Residue changes at the computed interface between a nanobody and a YcfA family protein

A tryptophan on a helix is the most distinctive feature of the site considered here: a broad aromatic surface with an arginine directly beside it in sequence. The target is a YcfA family protein, and the sequence below may be one domain of it. The binder is a nanobody, a single antibody domain that usually meets its target through three loops, CDR1, CDR2 and CDR3. Every statement here about structure or binding comes from computational prediction, not from measurement.

Target sequence: MPAWKAIKWRELVIFLKEAGFEGPYSGGKHQYLVKGELKLTIPNPHEADISIGLLSKILKQAHISRDEWEKL
Starting nanobody sequence: QVQLQESGGGLVQAGGSLKLSCTASGLIDFIIRMGWFRQIARKKREFVASIHTVRGTTNYLDSVKGRFIISRDDAKNTLYLQMNSLKPEDTAVYYCAALVNAPKSLVRGEADYWGQGTQVTVSS

The two are predicted to dock like this:
């Protein structure tokens, strides 16, 4: 279960793929995943965790509620 | 692009224990699940155990529950199967498997990558 806290980039990608997204793909300064016509921008990989604030923004753009995220 | 190498097989008396290892190399960053299968001579390969690489959640074949323990060392990219209270019917070639594709399921016998196998022989 992904926790509602800072996570690593790899973990974010794995859980988004389990939520039905495909990728990641390179889009210049950022990477992105796709699900149908939805294009979801995410940061490039780095050693620092993805903050809970940034995670919240990404999941909102992905149309994934906190409840849905925690049940993955 | 992902290579899996098993080790730790051998001959053991019934009631004994063995610990299998599987080292993953190559493009391993997006392995979602890893698991163990076994193939008894001239039979279909059967699911034994699986683990999610992030959640750590596990699934087991009913006949091995309580006797086998799957685990993973993330830093070493190594999957383990601790096999306790071994029985002659556990005799098989054991295979390591990995999934990178979210729609597939190890429990359904689906995997993207397979190792070459390691023989476990349990004598009575």

Numbering is sequential along each chain as shown, not an antibody scheme. The site lies mainly on target helices, which supply Trp9, Arg10, Glu11, Val13, Ile14, Phe15, Lys17 and Glu18. Nearby loops add Met1, Pro2, Gly23, Pro24 and Leu72. It therefore offers greasy patches, two basic residues and two acidic ones.

In the starting model, nanobody CDR1 lies over Trp9, Arg10, Val13, Ile14, Glu18 and Pro24. In CDR2, Val54 packs against Glu11, Ile14 and Phe15, while Arg55 forms a salt bridge with Glu18 and hydrogen-bonds to the backbone of Leu72. Each design below is compared with the template, meaning the best design so far. Changes are carried forward only when a design replaces the template.

The first design makes one change to the starting nanobody, Phe30 to Gly in CDR1. It is predicted to bind far more tightly and becomes the template. Phe30 packs against target Trp9, Val13 and Pro24, whereas Gly30 makes only slight contact with Ile14, Lys17, Gly23 and Pro24. Neighbouring Asp29 now packs on Trp9, although His52 and Arg55 give up some of their packing in CDR2. A plausible reason is size: glycine leaves more room for the rest of CDR1 to settle on the helix.

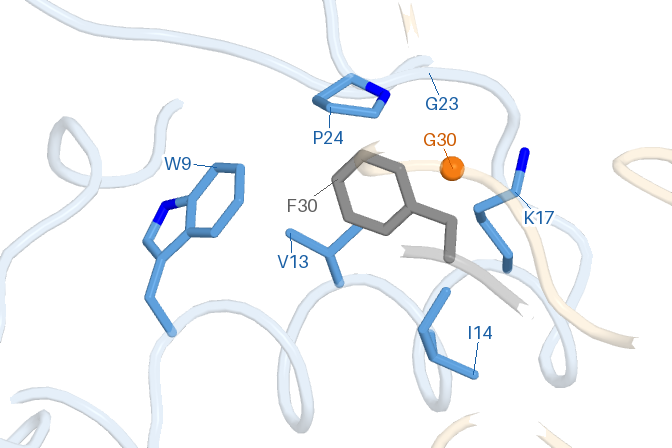
Close-up of Phe30 to Gly, with the old side chain in gray, the new residue in orange and target residues Trp9, Val13, Ile14, Lys17, Gly23 and Pro24 in blue. Here and below, any dashes link polar atoms that lie close in one sampled model; a bond that most other predictions lack is treated as absent in the text.

The next design combines four changes: Ile32 to Val in CDR1, Val54 to Tyr in CDR2, and Val100 to Ile and Ala102 to Leu in CDR3. The predicted effect is strongly negative, and the template stays. In the template, Ile32 packs on Ile14, Lys17 and Glu18, Val54 covers Glu11, Ile14 and Phe15, and the backbone of Val100 hydrogen-bonds to Lys17. Ala102 only grazes Lys17 and Glu18. The variant has no reliably predicted placement, so its own contacts cannot be read. Added bulk, especially at Tyr54, may crowd the interface, but the four changes are not separated.

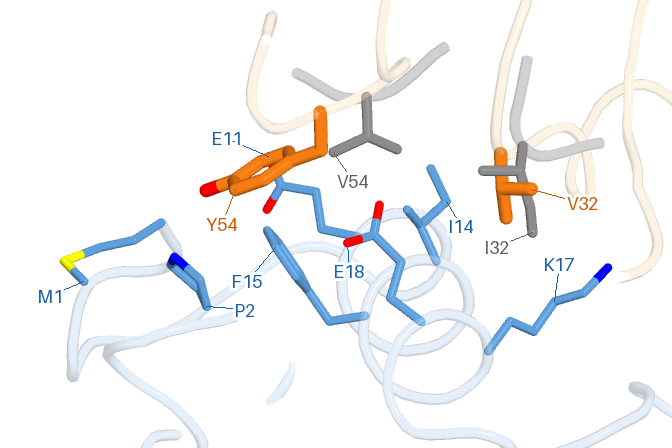
Close-up of Val54 to Tyr and Ile32 to Val, with target residues Met1, Pro2, Glu11, Ile14, Phe15, Lys17 and Glu18.

Four CDR1 changes are made together in the following design: Ile28 to Phe, Asp29 to Thr, Gly30 to Gln and Ile32 to Tyr. It is predicted to bind much more weakly than the template, which is kept. The template uses Asp29 both to pack on Trp9 and to make a backbone hydrogen bond to Arg10, while Ile32 packs on Ile14, Lys17 and Glu18. Ile28 and Gly30 contribute only light contacts. With all four replaced, the model finds no dependable binding arrangement. Larger side chains at three of these positions may disturb a close-fitting loop, though no single change can be blamed.

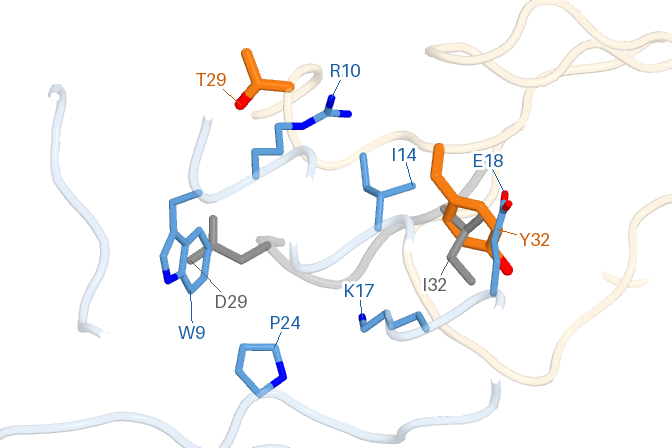
Close-up of Ile32 to Tyr and Asp29 to Thr, with target residues Trp9, Arg10, Ile14, Lys17, Glu18 and Pro24.

In CDR3, another design changes Lys104 to Tyr. The predicted effect is again strongly negative, so the template is unchanged. Lys104 has no steady contact with the target, and the tyrosine variant cannot be placed with confidence. The listed contacts therefore do not explain the result.

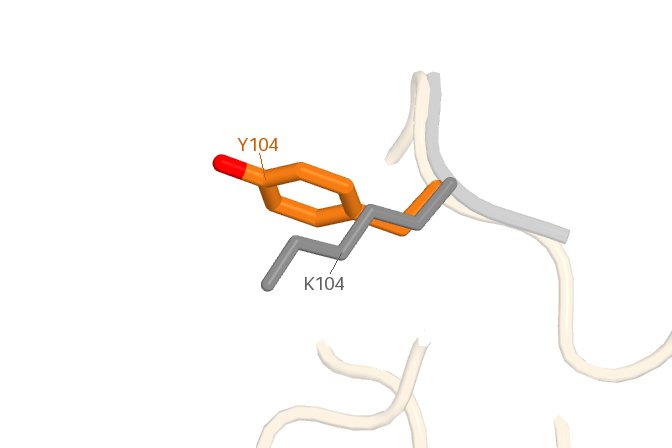
Close-up of Lys104 to Tyr, with the variant laid onto the earlier design's pose and no target residue near enough to be drawn.

The next set of changes is Ile28 to Thr and Gly30 to Phe in CDR1, Val54 to Ile in CDR2, and Asn101 to Ser in CDR3. This design is predicted to bind much more weakly, and the template remains in place. Phe30 regains its packing on Trp9, Val13 and Pro24, but Asp29 loses Trp9 and Ile32 loses Lys17. Ile54 keeps the contacts of Val54, Thr28 still only brushes Arg10, and position 101 stays clear of the target. The return of a bulky Phe30 is a likely contributor, since the first design isolates the benefit of removing it; the other three changes are not isolated.

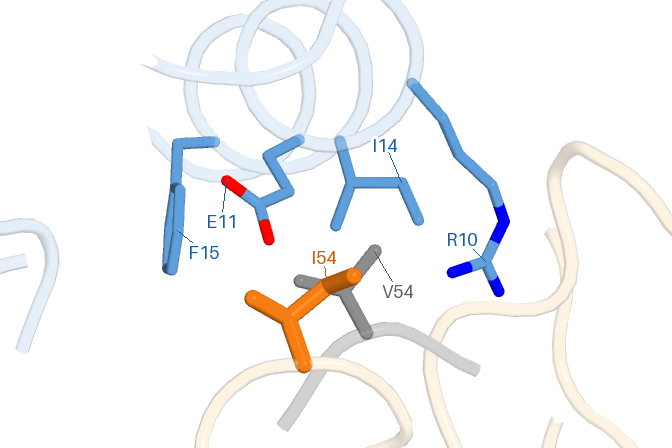
Close-up of Val54 to Ile, with target residues Arg10, Glu11, Ile14 and Phe15.

A single CDR2 change, Gly56 to Lys, defines the next design. It is predicted to bind more tightly, and Lys56 is carried forward in the new template. Neither glycine nor lysine makes steady contact with the target here, so the contacts give no direct reason for the gain.

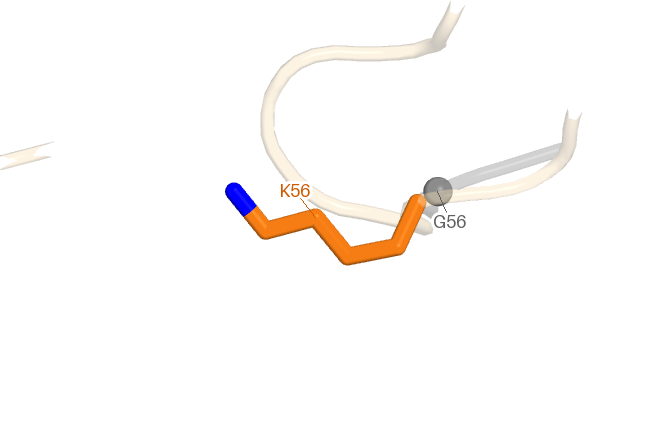
Close-up of Gly56 to Lys, with no target residue near enough to be drawn.

Arg55 to Phe, also in CDR2, is tested next. The design is predicted to bind far more weakly, leaving the template as it is. Arg55 packs on Phe15, forms a salt bridge with Glu18 and hydrogen-bonds to the backbone of Leu72. Phenylalanine could in principle suit Phe15, but it has no positive charge to pair with Glu18, which probably matters. No trustworthy pose is available to show what Phe55 does instead.

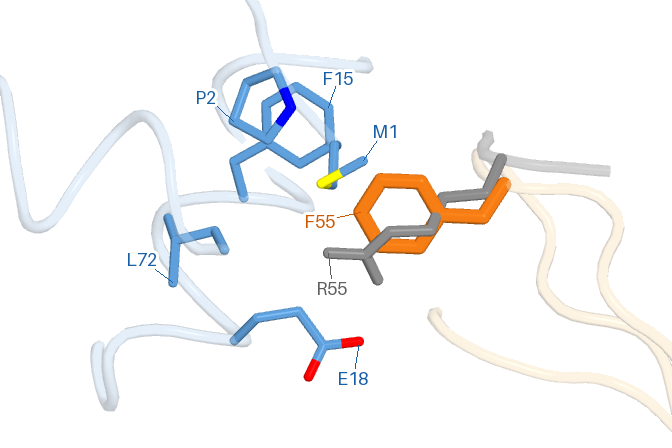
Close-up of Arg55 to Phe, with target residues Met1, Pro2, Phe15, Glu18 and Leu72.

Lys104 to Tyr is then repeated, this time on the template that contains Lys56. The predicted effect is still strongly negative, and the template does not change. As before, Lys104 has no steady target contact and the variant lacks a convincing placement. The penalty recurs in a second background, but its cause remains unexplained.

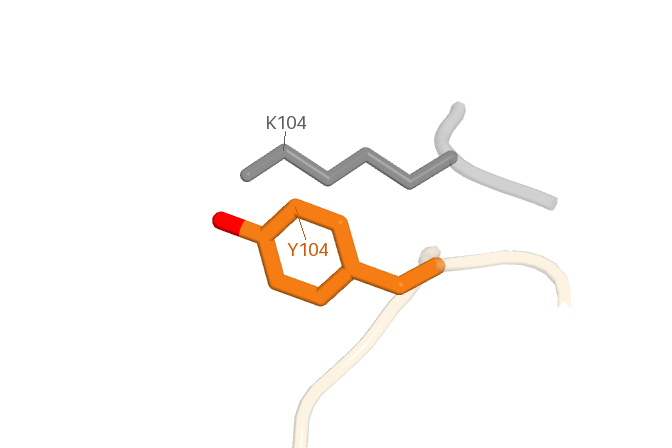
Close-up of Lys104 to Tyr on the template carrying Lys56, with no target residue near enough to be drawn.

The next design changes Arg33 to Tyr in CDR1. Its predicted binding is essentially unchanged, and the template is retained. Arg33 forms a salt bridge with Glu18 in the starting design, but in this template it only just touches that residue, and Tyr33 has no steady contact at all. Little is lost, which may be why the charge proves dispensable here.

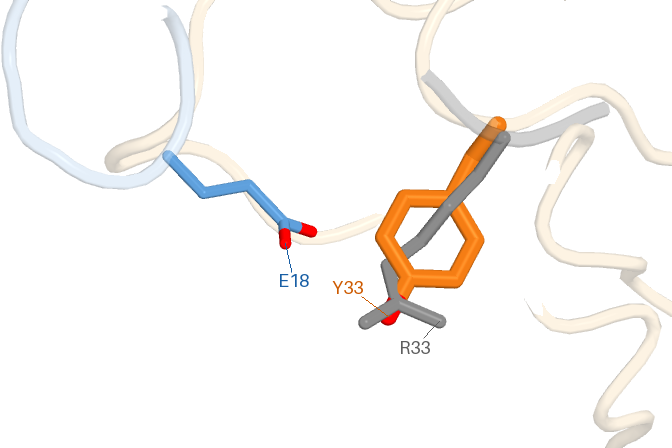
Close-up of Arg33 to Tyr, with target residue Glu18.

Four changes follow together: Asp29 to Phe, Ile31 to Val and Ile32 to Lys in CDR1, plus Ala102 to Leu in CDR3. This design is predicted to bind much more weakly than the template, which again stays. The template packs Asp29 on Trp9, Ile32 on Ile14, Lys17 and Glu18, and Ala102 on Glu18, while the backbone of Ile31 hydrogen-bonds to Arg10. The variant yields no interface that can be trusted. Lys32 would bring a positive charge close to target Lys17, a possible source of repulsion, but its share of the loss cannot be isolated.

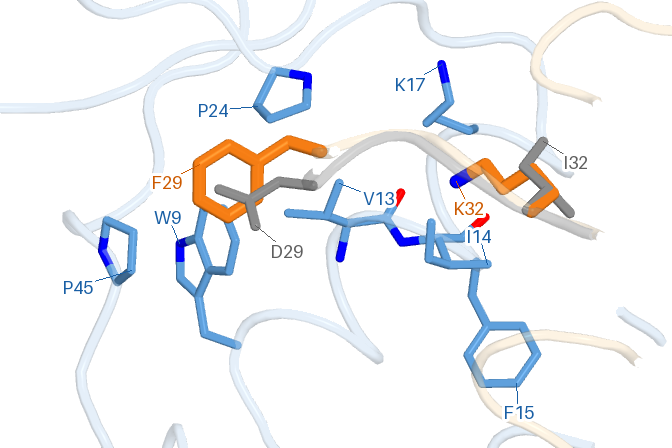
Close-up of Asp29 to Phe and Ile32 to Lys, with the variant laid onto the earlier design's pose and target residues Trp9, Val13, Ile14, Phe15, Lys17, Pro24 and Pro45.

Position 55 is revisited with Arg55 to His. The predicted effect is strongly negative, and the template is kept. Histidine is smaller than arginine and usually carries little positive charge, so it is probably a poor substitute in the salt bridge with Glu18. The model gives no firm position for it, and any replacement contacts remain unknown.

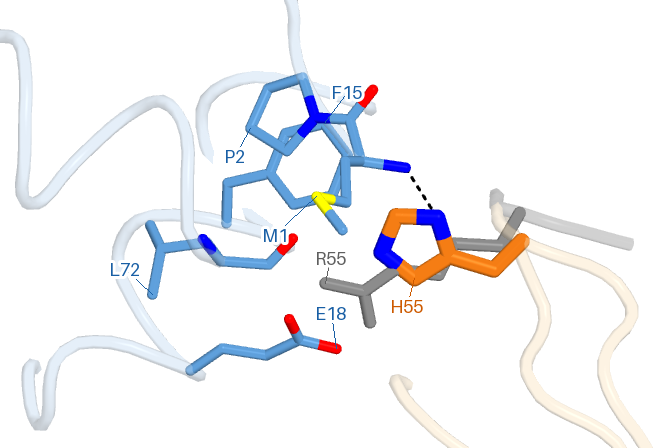
Close-up of Arg55 to His, with target residues Met1, Pro2, Phe15, Glu18 and Leu72.

The next design joins Ile28 to Thr and Arg33 to Tyr in CDR1 with Pro103 to Lys and Arg108 to Gly in CDR3. It is predicted to bind more tightly, and all four changes enter the template. Thr28 touches Arg10 as lightly as Ile28 does, Tyr33 gives up the faint contact with Glu18, and positions 103 and 108 have no steady contact before or after. Arg33 to Tyr alone is neutral in the earlier test, but the gain cannot be assigned among the changes, and the contacts do not account for it.

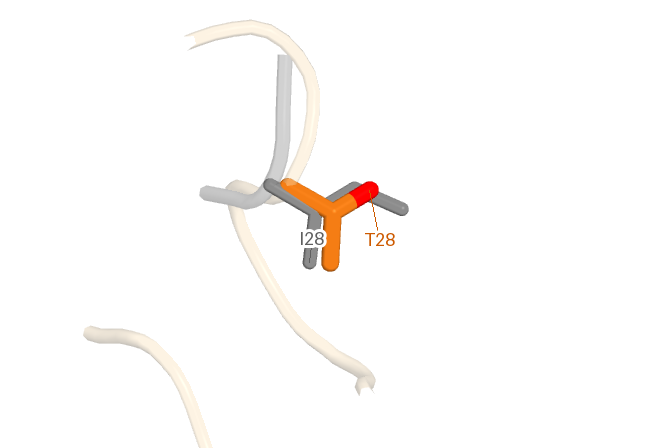
Close-up of Ile28 to Thr, with no target residue near enough to be drawn.

Ile32 to Gln, in CDR1, comes next as a single change. This design is predicted to bind far more weakly, and the template holds. Gln32 still packs on Ile14 and Lys17 but loses Glu18. Its polar side chain is probably less at ease than isoleucine against the greasy surface of Ile14.

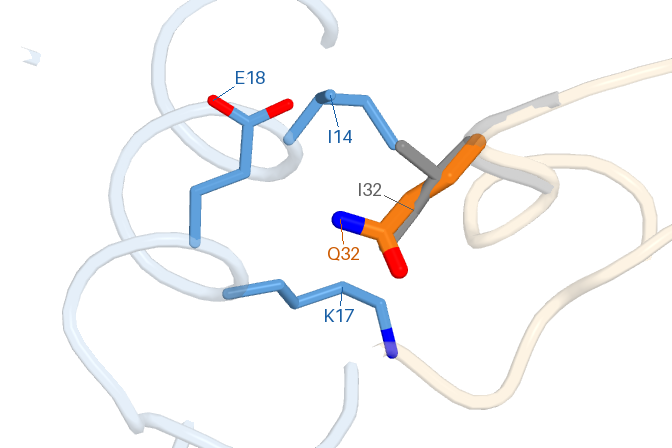
Close-up of Ile32 to Gln, with target residues Ile14, Lys17 and Glu18.

The same position is then changed from Ile32 to His. Once more the predicted effect is strongly negative, with no change of template. His32 keeps only Ile14, losing both Lys17 and Glu18. As with glutamine, greater polarity is a reasonable explanation.

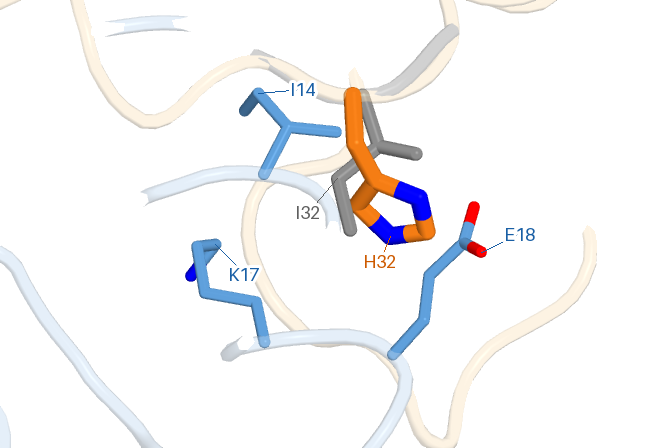
Close-up of Ile32 to His, with target residues Ile14, Lys17 and Glu18.

In CDR3, Gly108 to Lys is examined alone. Predicted binding is about the same, and the template keeps Gly108. Neither residue reaches the target steadily, which fits the neutral result.

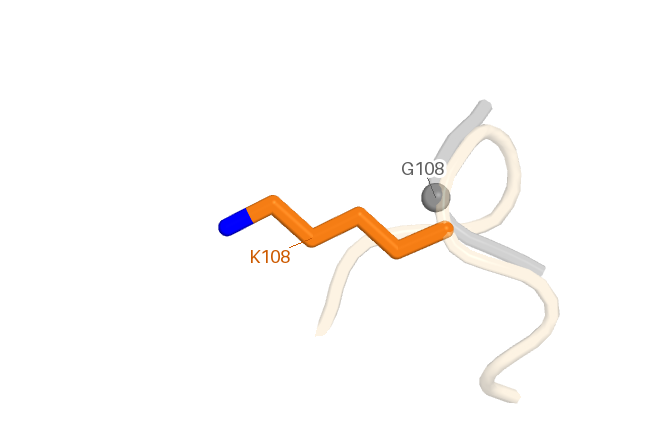
Close-up of Gly108 to Lys, with no target residue near enough to be drawn.

Arg55 to Met gives a further view of CDR2. The design is predicted to bind more weakly, though the drop is smaller than with phenylalanine or histidine, and the template stands. Met55 packs on Met1 and Phe15, but the salt bridge with Glu18 and the hydrogen bond to the Leu72 backbone disappear. Greasy contact seems not to repay the loss of charge.

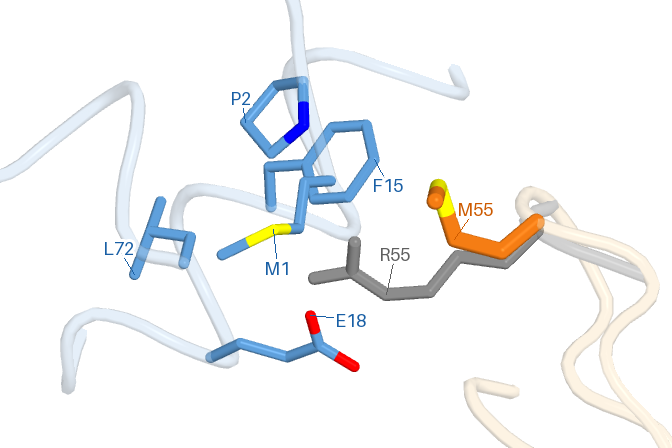
Close-up of Arg55 to Met, with target residues Met1, Pro2, Phe15, Glu18 and Leu72.

Another design combines Thr28 to Ser in CDR1, Val54 to Leu in CDR2, and Asn101 to Arg and Val107 to Glu in CDR3. It is predicted to bind much more weakly, and the template is not replaced. Leu54 retains packing on Glu11, Ile14 and Phe15, so the visible losses lie in CDR1: the backbone hydrogen bonds from Asp29 and Ile31 to Arg10 vanish, and Ile32 no longer packs on Glu18. Thr53 gains a backbone hydrogen bond to Arg10, but Lys56 now sits near that like-charged residue. Which change causes this shift is unclear.

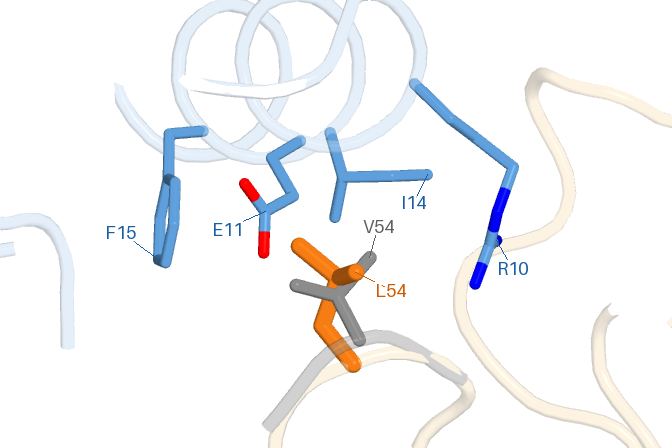
Close-up of Val54 to Leu, with target residues Arg10, Glu11, Ile14 and Phe15.

With the trials complete, the best design is the template carrying Thr28, Gly30, Tyr33, Lys56, Lys103 and Gly108. It is predicted to bind far more tightly than the starting nanobody, with a confidently modelled interface.

Final nanobody sequence: QVQLQESGGGLVQAGGSLKLSCTASGLTDGIIYMGWFRQIARKKREFVASIHTVRKTTNYLDSVKGRFIISRDDAKNTLYLQMNSLKPEDTAVYYCAALVNAKKSLVGGEADYWGQGTQVTVSS

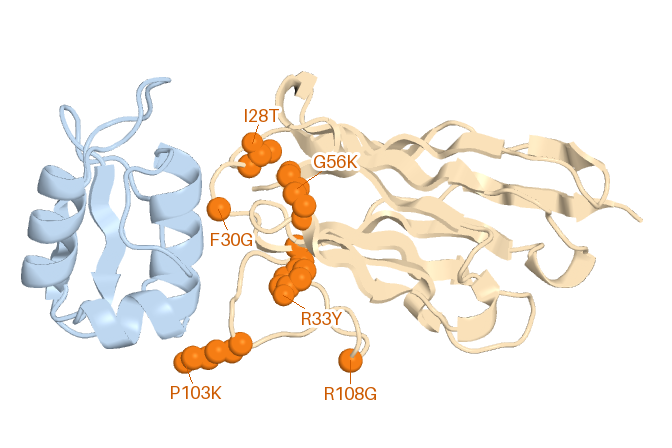
The whole final complex, with the target in pale blue, the binder in pale orange and the side chains that differ from the start as orange spheres.

For this target, the predictions favor a compact CDR1 above Trp9 and Arg10. Glycine at binder position 30 is preferred to phenylalanine, while Asp29 packs on Trp9 and the backbones of Asp29 and Ile31 hydrogen-bond to Arg10. Position 32 favors a greasy side chain against Ile14: glutamine and histidine each fare much worse alone, whereas valine, tyrosine and lysine are tested only in combinations.

In CDR2, position 55 favors arginine, which can pair with Glu18 and reach the Leu72 backbone; phenylalanine, histidine and methionine all fall short. Position 54 suits a greasy side chain against Ile14 and Phe15. Isoleucine and leucine preserve Val54's contacts, but only within weaker combinations, so their own effects remain open. His52 and Thr53 hydrogen-bond to Glu18 and Arg10, and Val100 in CDR3 offers a backbone hydrogen bond to Lys17. The first two are never varied, and Val100 only in a combination.

Away from direct contact, Lys56 is favored over glycine, tyrosine at position 104 is best avoided, and position 33 tolerates arginine or tyrosine, as position 108 does glycine or lysine. The predictions thus advise keeping the charge at 55 and the greasy contact at 32, avoiding bulk at 30, and testing combined changes separately before crediting any of them.